Designing a nanobody against a Streptomyces SseB domain protein

The target is an SseB protein N-terminal domain-containing protein from Streptomyces: MEQSGSVLAERIAERRRGVGDPRALVGEMRRSVLLVPVSGGGLWSVRSGGVRWVCGFTDEEALARFAELRTGRDRPMEYAALLGARIVDEVVPSLDEPGGLAVDVATEDGSMFFPPVVGIVPDSAAVDAGVPRGGDARGR

The starting nanobody, numbered sequentially along its chain, is: QVQLVESGGGLVQAGGSLRLSCAASGFTISFSPTYWYRQAPGKEREWVAAINDILDTIEYADSVKGRFTISRDNAKNTVYLQMNSLKPEDTAVYYCYVVDVGQYWGQGTQVTVSA

All structures and outcomes here are computed predictions, not measurements.

1. How should we rate D100S with Q103R, both in the binder's CDR3? They are predicted to help. Like the glutamine, R103 hydrogen-bonds to the backbone of target G49 and G50 and packs against V127, but its longer chain also reaches V51. Position 100 only grazes the target either way. The pose shifts: binder F31 leaves target P22, L25 and V26 for R15 and R16, and binder P33 gains target P115. Neither substitution can claim sole credit, and both enter the working design.

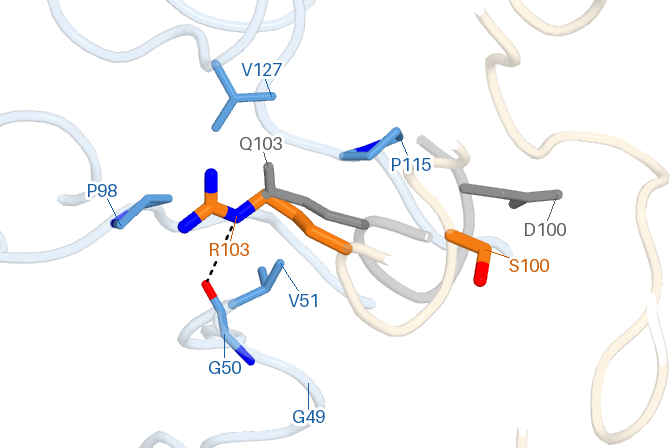
Q103R and D100S near target G49, G50, V51 and P115, with old side chains gray, new ones orange and target residues blue. Each close-up shows one of several predicted models, with close polar atoms joined by dashes; the discussion ignores those that don't recur across predictions.

2. Is the effect of I54V with D56N, in CDR2, on predicted affinity positive, negative or null? Strongly negative. I54 packs against target P115 and I120, and D56 against target P22, but the candidate has no reliable pose. Valine is a carbon shorter and may underfill the hydrophobic site, although the loss of aspartate's charge could also matter.

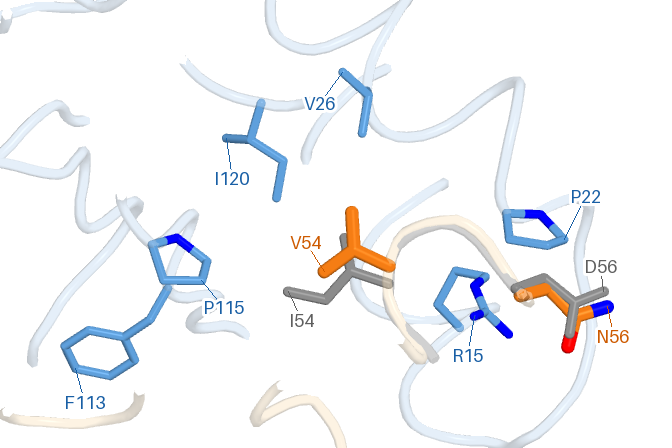
I54V and D56N, laid onto the earlier pose, near target P22, P115 and I120.

3. What do F31N in CDR1 and G102P in CDR3 do to the modelled bound state? They greatly destabilise it, leaving no trustworthy placement. F31 lies against target R15, R16 and M112, a surface that a small amide would probably cover poorly. G102 only brushes target S48, G49 and V51, but proline could constrain the backbone between hydrogen-bonding neighbours.

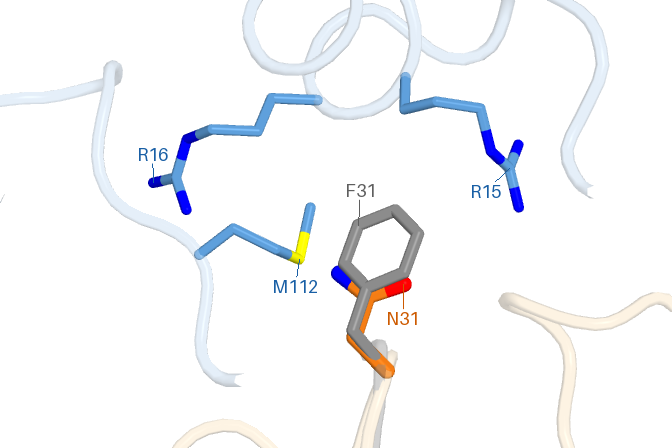
F31N, laid onto the earlier pose, beside target R15, R16 and M112.

4. Is T57R in CDR2 with V101I in CDR3 an upgrade for predicted binding? Yes, and both are carried forward. T57 has no steady contact, whereas R57 skims target V118 and P132. I101 keeps valine's backbone hydrogen bonds to target S48 and W53 and its packing on F113. Binder Y37 and Y97 gain hydrogen bonds to the backbone of target A129 and V127 respectively, while R103 loses its bond to target G50. The benefit may come from this resettling.

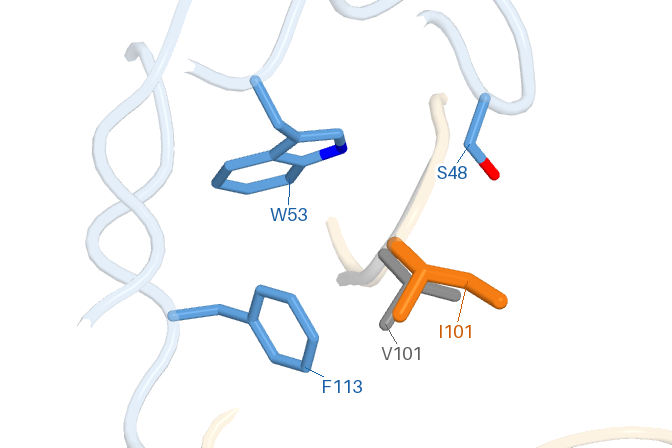
V101I beside target S48, W53 and F113.

5. How do Y97F and R103V, in CDR3, rate? They are predicted to hurt badly, and no dependable pose emerges. Phenylalanine lacks the hydroxyl with which Y97 bonds to the backbone of target V127. Valine could in principle keep R103's backbone bond to target G49, but may be too short to span V51 and V127.

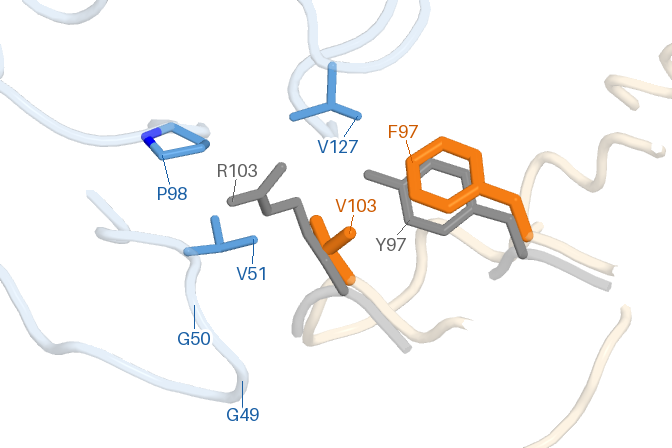
R103V and Y97F near target G49, V51 and V127.

6. Which way do P33S and T34M, in CDR1, move predicted affinity? Sharply down, with no convincing complex. The ring of P33 rests on target P115 and V117, and serine gives up both that nonpolar surface and proline's rigidity. T34 has no steady target contact, so any harm from methionine may act through the binder's own fold.

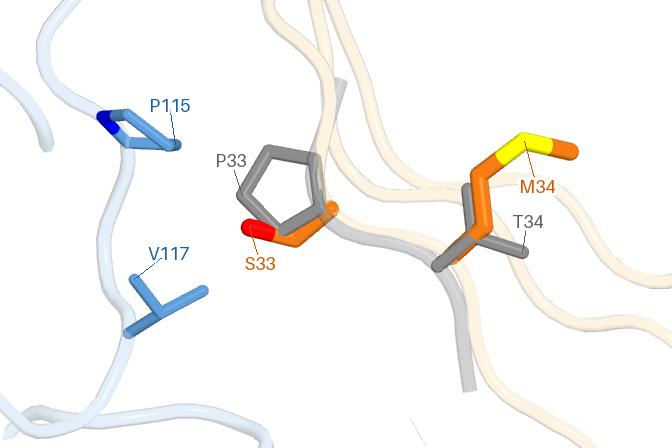
P33S and T34M near target P115 and V117.

7. How would you characterise the modelled bound state after L55I and E59D in CDR2? It is heavily destabilised. L55 packs against target V26, G119 and I120, whereas isoleucine merely skims these and their neighbours, suggesting that shape matters beyond hydrophobicity. The shorter D59 loses glutamate's faint contact with target P132. Binder Y35, Y37 and W47 also lose contacts along target A129 to V131.

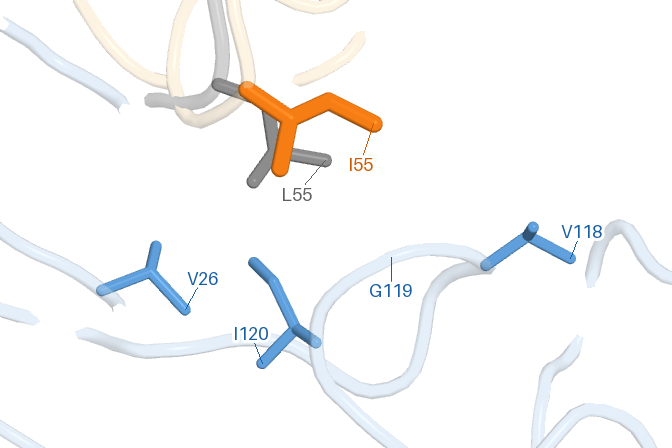
L55I beside target V26, G119 and I120.

8. Do F31M in CDR1 and R57L in CDR2 upgrade predicted binding? No, they are a large downgrade. In a shifted pose, M31 meets target P22 and L25 instead of R15, R16 and M112, while L57 only grazes target R133. Binder L55 gains target V118, but binder P33, Y37 and W47 lose target P115, A129 and G130 respectively. A flexible methionine may not hold the place of a flat ring.

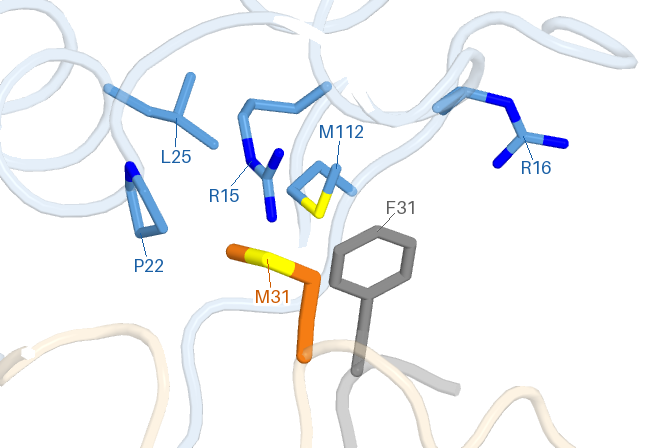
F31M among target R15, R16, P22, L25 and M112.

9. What rating do P33I in CDR1 and I54N in CDR2 earn? They are predicted to hurt greatly, and the binder finds no reliable position. I54 now packs against target F114, P115 and I120, nonpolar neighbours unlikely to suit an amide. Isoleucine keeps position 33 hydrophobic but, like serine, lacks the proline ring that fits against target P115 and V117.

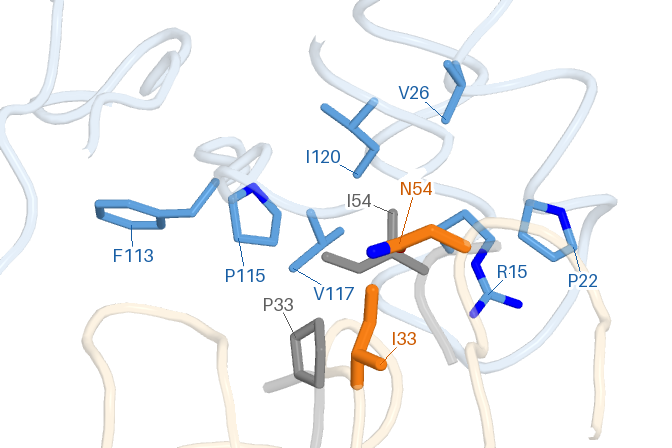
I54N and P33I near target P115, V117 and I120.

10. Is the predicted effect on affinity of R57S in CDR2 with R103P in CDR3 positive, negative or null? Very negative, with no credible pose. R57 has only glancing contacts to lose. Proline at 103 removes the long side chain lying on target V51 and V127, and has no backbone NH, which may disrupt the pairing with target G49.

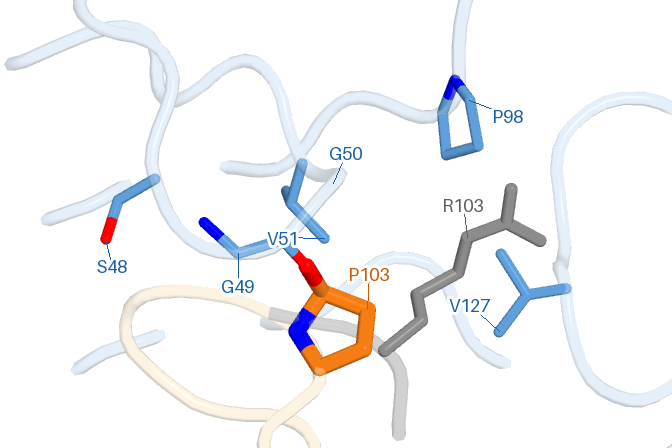
R103P beside target G49, V51 and V127.

11. How does the modelled bound state respond to L55Y in CDR2 with V99S in CDR3? It is severely destabilised, and no pose can be trusted. Tyrosine may be too bulky for leucine's place against target V26, G119 and I120. Serine replaces a valine packed on target P116, V117 and V127, probably leaving that nonpolar patch poorly covered.

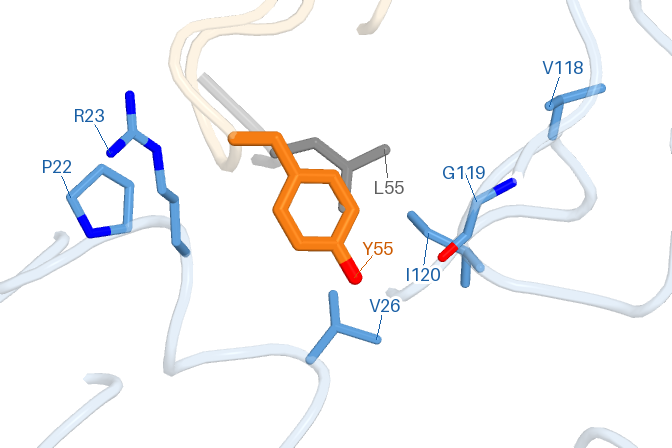
L55Y, laid onto the earlier pose, near target V26, G119 and I120.

12. Is I29L in CDR1 with D56G in CDR2 an upgrade for predicted binding? Yes, and both join the working design. Position 29 has no steady target contact before or after, and G56 only brushes target P22 and R23, where aspartate packs on P22. The contacts do not explain the gain. Glycine might ease the CDR2 turn as asparagine would not, but that is conjecture.

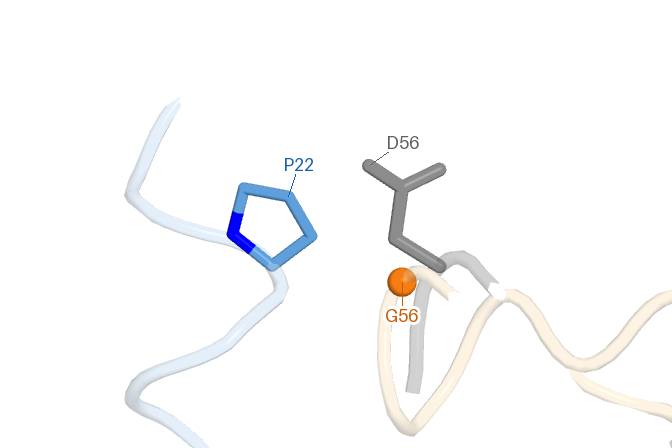
D56G beside target P22.

13. How should F31W in CDR1 with R103H in CDR3 be rated? They are predicted to hurt a great deal. The larger W31 keeps target M112 but loses R15 and R16, so aromatic character alone seems insufficient. H103 makes no steady contact, giving up the backbone bond to target G49 and the packing on V51 and V127. Binder L55 also loses target V26.

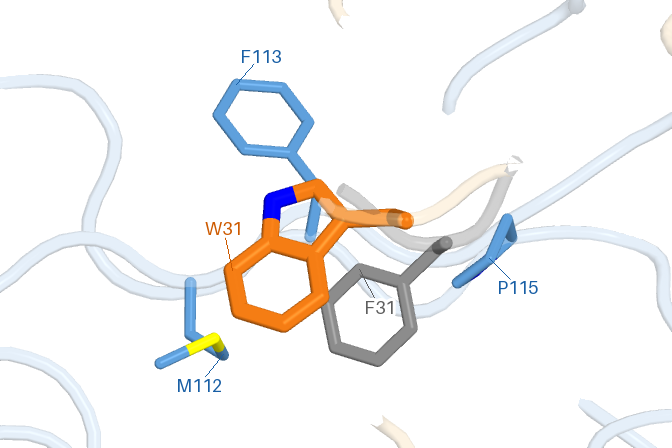
F31W, with the old binder laid onto the new pose, near target M112, F113 and P115.

14. What sign has the effect of D53E in CDR2 with V99I in CDR3 on predicted affinity? Negative, by a wide margin. Binder D53 has a backbone hydrogen bond with target R15, while E53 only grazes R15 and P22. I99 keeps target P115 and V127 but loses P116 and V117. Binder Y35, Y37 and W47 again lose contacts along target A129 to V131. Each side chain grows by just one carbon, suggesting little spare room at one or both sites.

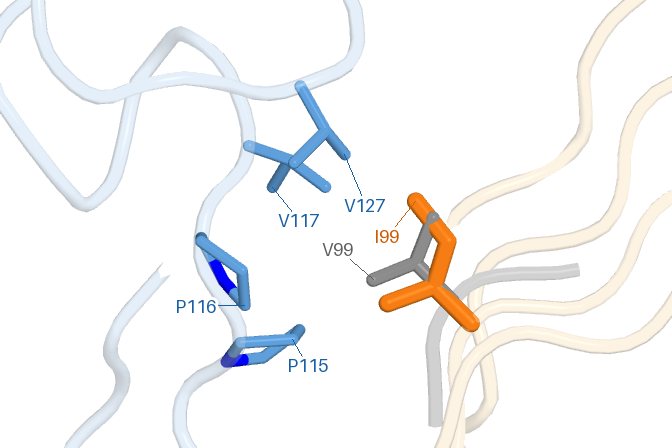
V99I among target P115, P116, V117 and V127.

15. What becomes of the modelled bound state with Y35H in CDR1 and I54V in CDR2? It is greatly destabilised, with no dependable pose. Y35 hydrogen-bonds to target D128 and packs against D128 and V131, which the shorter histidine may not reach. I54V fares badly with a different partner this time, adding to the suspicion that target F114, P115 and I120 need isoleucine's full bulk.

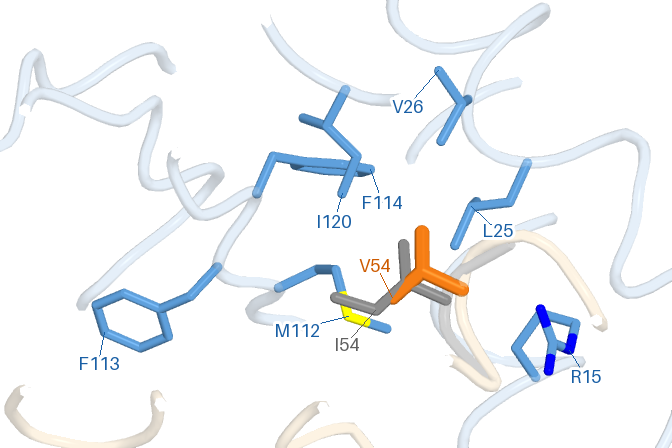
I54V, laid onto the earlier pose, near target F114 and I120.

16. Are R57G in CDR2 and I101P in CDR3 an upgrade for predicted binding? No, they are a steep downgrade, without a reliable pose. R57 by now only skims target R133 and G134. I101 packs on target F113 and makes a backbone hydrogen bond to target W53. Valine supports that bond too, but proline, lacking an NH and bending the chain, probably cannot.

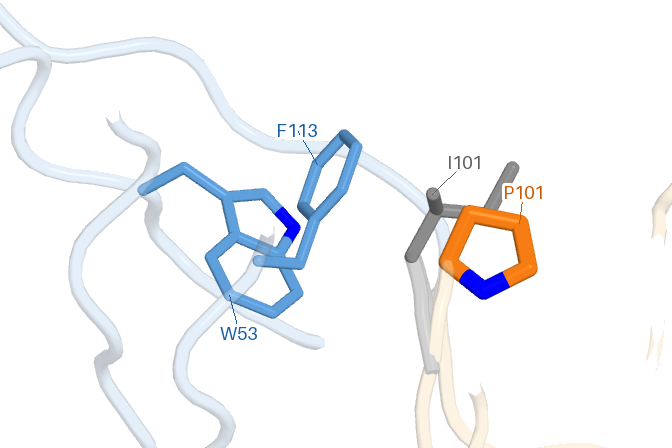
I101P beside target W53 and F113.

The best design is candidate 12, carrying I29L, D56G, T57R, D100S, V101I and Q103R. It is predicted to bind far better than the start, with a confidently modelled interface: QVQLVESGGGLVQAGGSLRLSCAASGFTLSFSPTYWYRQAPGKEREWVAAINDILGRIEYADSVKGRFTISRDNAKNTVYLQMNSLKPEDTAVYYCYVVSIGRYWGQGTQVTVSA

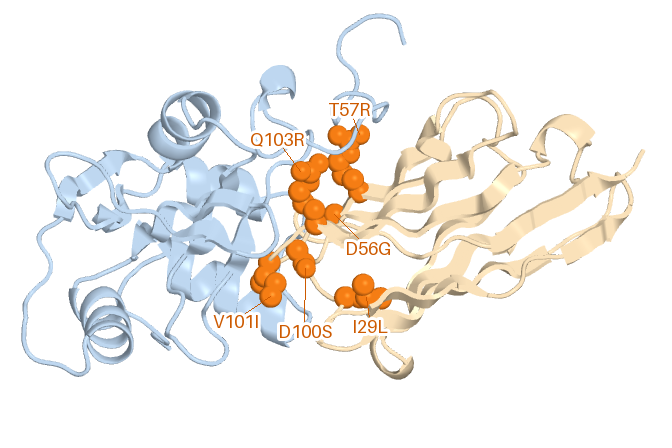
The whole final complex, with the target pale blue, the binder pale orange and side chains that differ from the start as orange spheres.

What does this target want from a binder? Because substitutions come in pairs, single-position preferences remain inferences. The predictions favor closely fitted nonpolar side chains around the target's F114 to I120 stretch: proline at binder 33, isoleucine at 54, leucine at 55 and valine at 99. On one flank, they favor F31 against target R15, R16 and M112, with D53 hydrogen-bonded to target R15. On the other, they favor aromatic Y35, Y37 and W47 along target D128 to P132, with the tyrosines supplying hydrogen bonds.

In CDR3, they favor a backbone free to bond with target W53 and G49, a branched hydrophobic residue at 101 against target F113, and a long arginine at 103 across target V51 and V127. The gains come with substitutions that preserve these contacts or lie at the interface's edge. The predictions argue against proline at 101 to 103, polar replacements at the hydrophobic positions, and even modest changes of size or branching where the fit is already close.